# Designing an antibody Fv against nucleoid-associated protein IPM51_12750

The target is nucleoid-associated protein IPM51_12750 from Bacteroidota.

Target sequence: MLGKMGDMYAKLKEAKKLADEIKNKLEQTLVEGEAASGDIKVQVNGNRKVLSVTIASAVQHGDKIFLEENIVKALNEALIKAEKLNEEEMKKAAGGILPGFS

Starting Fv, numbered sequentially along each chain: VH: QVQLVQSGAEVKKPGSSVKVSCKASGGLISKDAIGWVRQAPGQGLEWVGSVVPVLDYTNYARKFQGRVTITADKSSNIAYMELTSLRFEDTAVYYCARQRLDRLSPGIYLLHSAMDVWGQGTTVTVSS VL: QSALTQPPSASGSPGQSVTISCTGTYNGGVNLVQPSWYQQHAGKVPKLMIFEVSKRPSGVPDRFSGSKSGNTASLTVSGLQAEDEADYYCSSKIGDTVFLVFGGGTKLTVL

All structures and binding effects here come from computation, not from measurement.

## 1. Heavy-chain I108M and Y109L

Here's what heavy-chain I108M with Y109L does to this binder: it sharply lowers predicted affinity. In the starting CDR-H3, I108 rests against target V31, and Y109 forms a backbone-to-backbone hydrogen bond with target L30. The variant cannot be placed reliably on the target, so its contacts offer no explanation. The starting design remains the current lead.

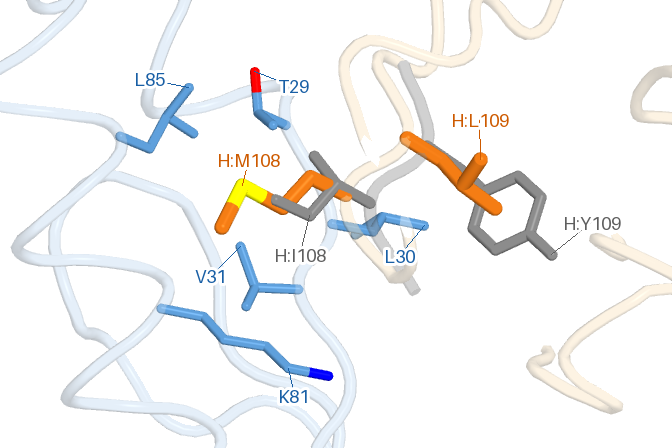
Heavy-chain I108M and Y109L near target T29, L30 and V31, with old side chains gray, new ones orange and target residues blue. The close-ups each come from a single predicted structure, whose polar contacts are dashed; a bond that most other predictions lack is treated as absent in the text.

## 2. Light-chain G95D

Predicted engagement of the target by the light-chain G95D variant stays about the same. This CDR-L3 glycine only grazes target E27, and aspartate finds no lasting partner. Light-chain K93 settles against E27, while light-chain D96 loses its backbone hydrogen bond to target K49, changes that may offset each other. The mutation is not kept.

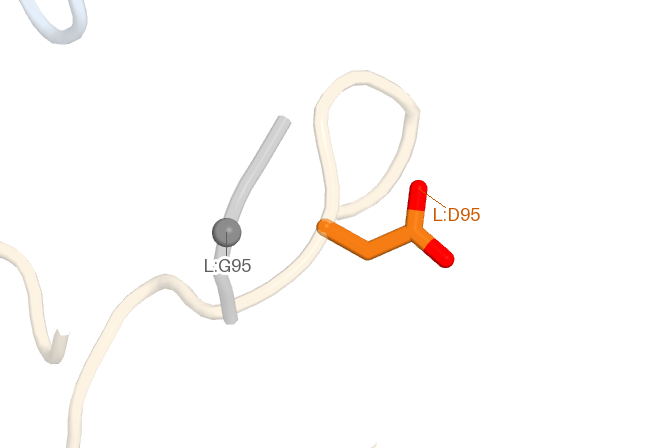
Light-chain G95D, with the old binder laid onto the new pose and no target residue close enough to draw.

## 3. Heavy-chain Y109D and L110I

For heavy-chain Y109D with L110I, the computed verdict is a loss. In CDR-H3, D109 keeps the backbone bond to target L30, and I110 touches target T29 as well as the original partner, Q28. Heavy-chain L55, however, slips away from target Q43. These small shifts do not clearly explain the loss, and both mutations are dropped.

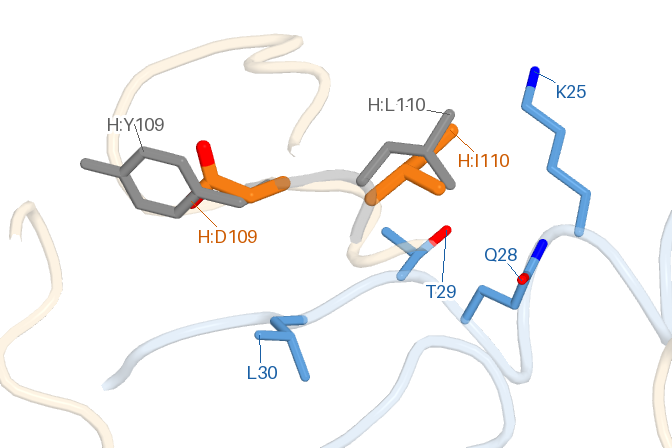
Heavy-chain Y109D and L110I beside target K25, Q28, T29 and L30.

## 4. Light-chain Q34Y and K93R

Here's what light-chain Q34Y with K93R does: it raises predicted affinity. In CDR-L1, Q34 touches only target Q28, whereas tyrosine also lies against N24 and K25 on the same target helix. In CDR-L3, K93 brushes target E27 and Q28, and arginine brushes just Q28. The ring's broader coverage is a plausible cause, although the mutations are not tested separately. Both enter the current lead.

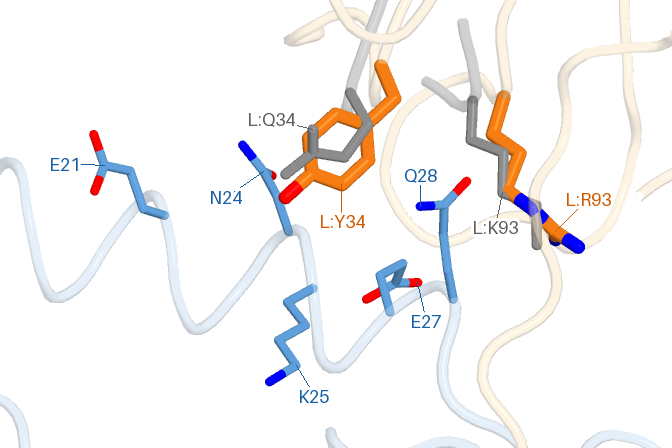
Light-chain Q34Y and K93R with target N24, K25, E27 and Q28.

## 5. Heavy-chain L111V

Modelled engagement by the heavy-chain L111V variant intensifies. Like leucine, this CDR-H3 valine contacts target L30 and pairs with the backbone of target Q28, but its backbone makes a further hydrogen bond to Q28. Heavy-chain L110 now reaches target K25, and light-chain R93 both contacts and hydrogen-bonds to Q28. The shorter, beta-branched side chain may let the loop sit closer. V111 is carried forward.

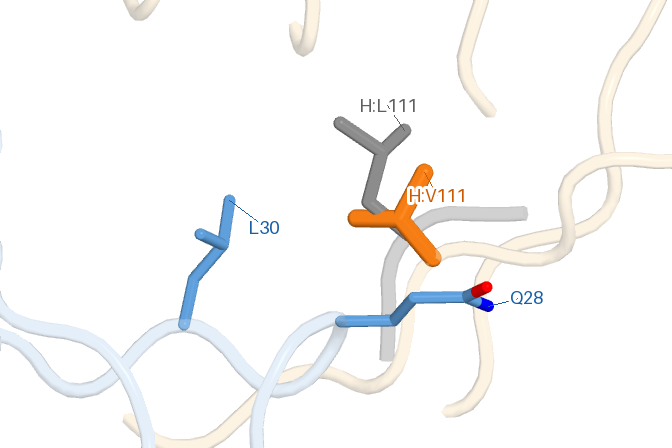
Heavy-chain L111V beside target Q28 and L30.

## 6. Light-chain R93K and F99N

The predicted verdict on light-chain R93K with F99N is a loss. Arginine lies against target E27 and Q28 and hydrogen-bonds to Q28, while lysine retains only the Q28 packing. Position 99, also in CDR-L3, has no stable target contact either way.

Light-chain D96 gains a salt bridge with target K49, but heavy-chain V111 loses its extra Q28 bond, and light-chain Y34 loses its contact with target N24 and a hydrogen bond to the K25 backbone. Arginine's guanidinium may help organize this network, though F99N could also matter. Neither mutation is kept.

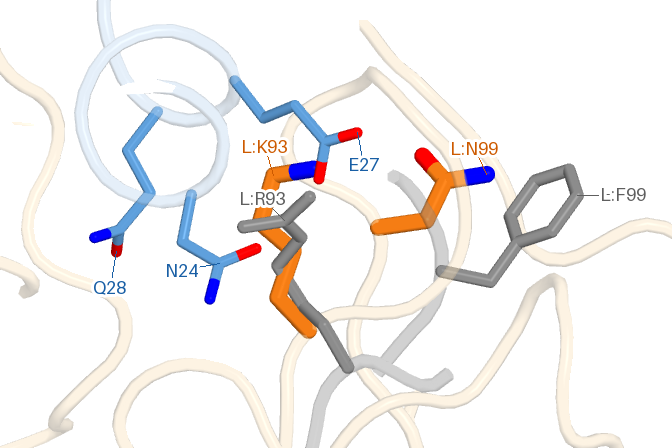
Light-chain R93K and F99N, with target N24, E27 and Q28.

## 7. Heavy-chain L55F

Here's what heavy-chain L55F does: it lowers expected affinity. This CDR-H2 leucine fits against target strand residues L30, E32 and Q43, and phenylalanine gives up Q43. Heavy-chain V52 picks up L30, but heavy-chain V111 and light-chain R93 lose hydrogen bonding to target Q28. The bulkier ring may shift how the Fv sits. The current lead stands.

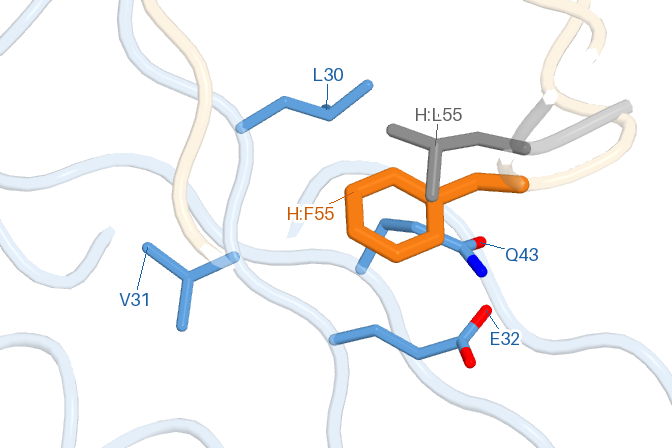
Heavy-chain L55F near target L30, V31, E32 and Q43.

## 8. Heavy-chain G107I and light-chain R93Y

Predicted engagement by the variant with heavy-chain G107I and light-chain R93Y wanes steeply. In the current lead, G107 in CDR-H3 pairs with the backbone of target E32, and R93 holds target E27 and Q28. No trustworthy complex emerges for the variant, so crowding by isoleucine and loss of arginine's bonding are only conjectures. Both mutations are discarded.

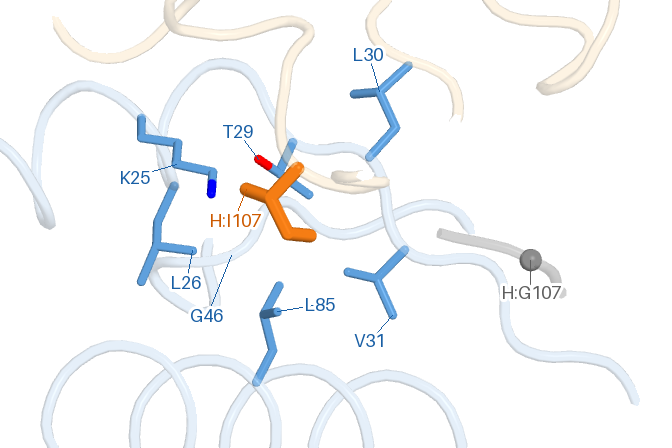
Heavy-chain G107I, with the variant laid onto the earlier design's pose and target residues including T29, L30, V31 and L85.

## 9. Heavy-chain Y109Q and L110Q

For heavy-chain Y109Q with L110Q, the computed verdict is a large loss. Q109 keeps the backbone bond to target L30 and adds packing there. Q110 still touches target K25 but trades contact with Q28 for a hydrogen bond to T29. Target Q28 also loses its extra bond from heavy-chain V111 and its packing with light-chain R93. Flexible polar side chains may support this loop poorly, even when they add contacts. The current lead is unchanged.

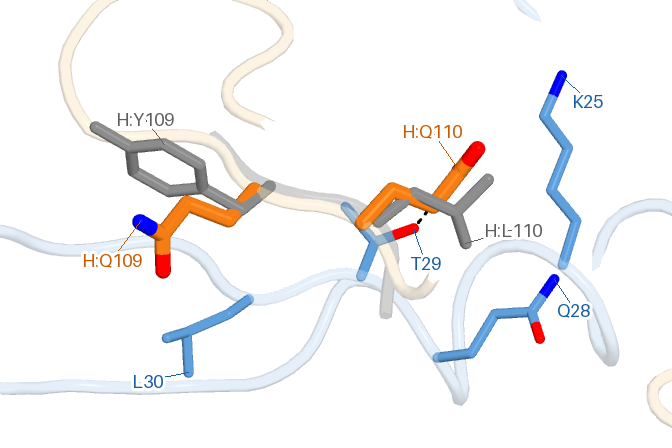
Heavy-chain Y109Q and L110Q beside target K25, Q28, T29 and L30.

## 10. Heavy-chain L55H and light-chain D96R

Here's what heavy-chain L55H with light-chain D96R does: it lowers predicted affinity. Histidine preserves leucine's contacts with target L30, E32 and Q43 and adds a hydrogen bond to Q43, while heavy-chain V52 gains L30. D96 only skims target K23, E27 and K49, but arginine brings a positive charge close to K23. Repulsion is a reasonable suspect, although histidine's own effect is unknown. Neither mutation goes forward.

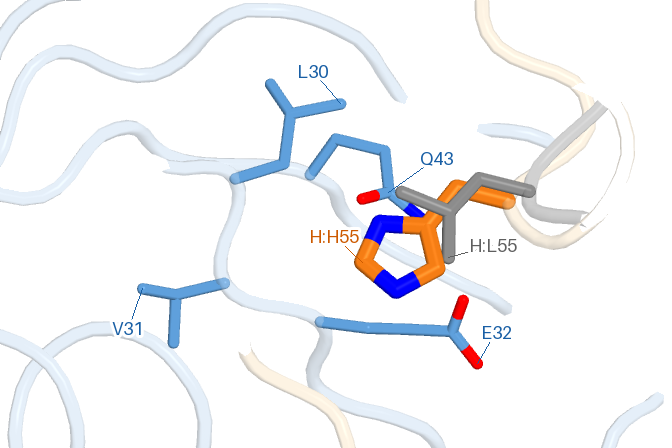
Heavy-chain L55H near target L30, V31, E32 and Q43.

## 11. Heavy-chain S113T and light-chain R93N

With heavy-chain S113T and light-chain R93N, modelled engagement wanes. S113 in CDR-H3 and R93 both hydrogen-bond to target Q28, which their replacements hardly reach. Arginine's contact with target E27 disappears, as does the bond from light-chain Y34 to the target K25 backbone. A looser hold on the helix probably accounts for the result, and the current lead stays.

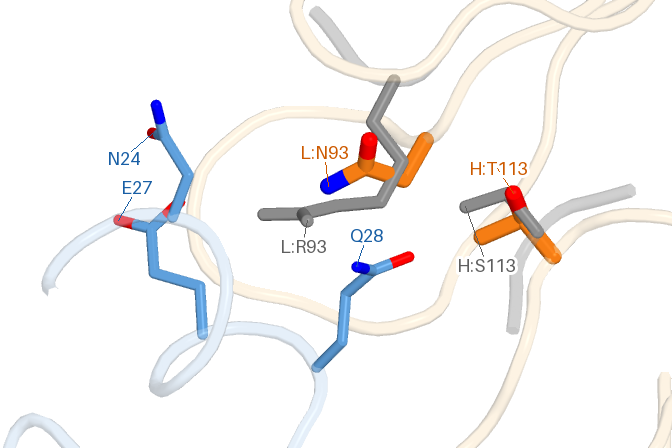
Heavy-chain S113T and light-chain R93N with target N24, E27 and Q28.

## 12. Heavy-chain Y57L

The predicted verdict on heavy-chain Y57L is a large loss. This CDR-H2 tyrosine spans target L30, Q43, L51 and S52, while leucine reaches only L30 and Q43. Light-chain V98 picks up L51 and heavy-chain S113 gains a backbone bond to target Q28, but heavy-chain V111 and light-chain R93 lose hydrogen bonding there. The ring's reach across the strands seems hard to replace, and Y57 stays.

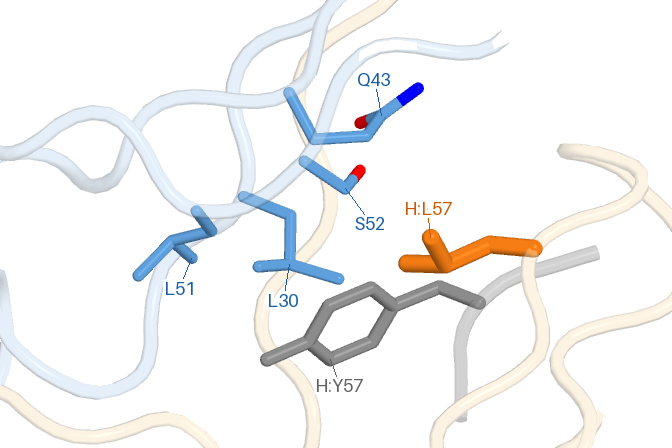
Heavy-chain Y57L beside target L30, Q43, L51 and S52.

## 13. Heavy-chain G107S and S113Y

Here's what heavy-chain G107S with S113Y does: it raises predicted affinity. S107 retains glycine's backbone pairing with target E32, adds packing against it, and hydrogen-bonds to target K81. Y113 exchanges serine's hydrogen bond to target Q28 for packing on that residue.

Heavy-chain V52 gains target L30, while heavy-chain Y57 leaves target S52 and light-chain R93 no longer lies against Q28. A small hydroxyl suits the nearby lysine, and a ring can cover glutamine, so either mutation could be responsible. Both join the current lead.

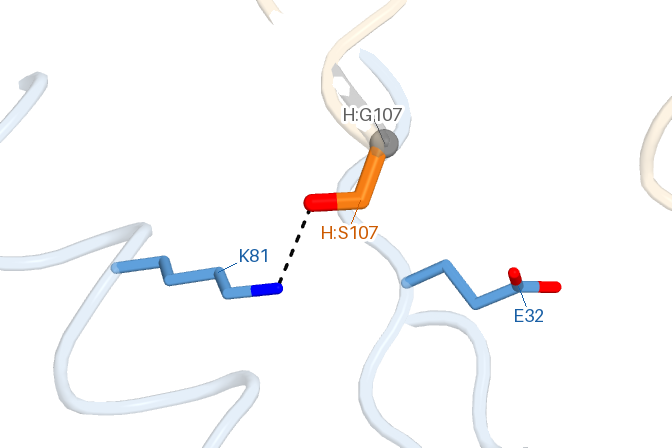
Heavy-chain G107S with target E32 and K81.

## 14. Heavy-chain Y109Q and light-chain V98I

Predicted engagement by the variant with heavy-chain Y109Q and light-chain V98I falls sharply. Beforehand, Y109 pairs with the backbone of target L30, and V98 in CDR-L3 touches target E27. The variant has no dependable binding geometry, so contacts cannot explain the drop. Both mutations are left behind.

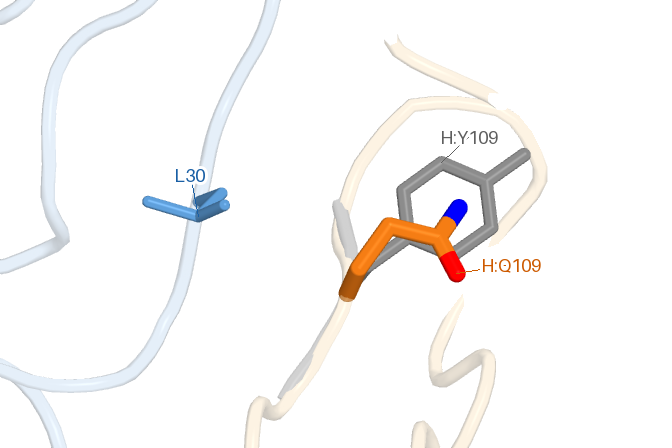
Heavy-chain Y109Q beside target L30.

## What this target wants from a binder

The best overall is design 13, predicted to bind far better than the start. It carries heavy-chain G107S, L111V and S113Y, and light-chain Q34Y and K93R.

Final sequence: VH: QVQLVQSGAEVKKPGSSVKVSCKASGGLISKDAIGWVRQAPGQGLEWVGSVVPVLDYTNYARKFQGRVTITADKSSNIAYMELTSLRFEDTAVYYCARQRLDRLSPSIYLVHYAMDVWGQGTTVTVSS VL: QSALTQPPSASGSPGQSVTISCTGTYNGGVNLVYPSWYQQHAGKVPKLMIFEVSKRPSGVPDRFSGSKSGNTASLTVSGLQAEDEADYYCSSRIGDTVFLVFGGGTKLTVL

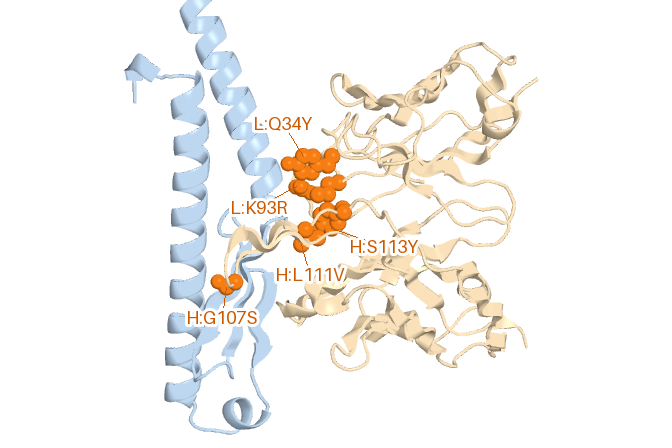
The whole final complex, with the target pale blue, the binder pale orange and side chains that differ from the start as orange spheres.

The predictions favor a CDR-H3 whose backbone pairs with target E32, L30 and Q28 through heavy-chain positions 107, 109 and 111. They prefer a small residue such as serine at 107 and valine over leucine at 111, the only gain traced to a single mutation. Heavy-chain I108, Y109 and L110 are best retained: every design that alters Y109 fares worse, though always with a second mutation.

On the target strands, the models favor aliphatic leucine at heavy-chain 55 and aromatic tyrosine at 57. On the target helix from N24 to Q28, they favor tyrosine at light-chain 34 together with arginine at light-chain 93, and tyrosine at heavy-chain 113 when paired with S107.

The predictions argue against phenylalanine at heavy-chain 55 and leucine at 57. Less certainly, because the mutations come in pairs, they discourage bulk at heavy-chain 107, polar replacements at heavy-chain 109 and 110, replacing light-chain R93, and a positive charge near target K23.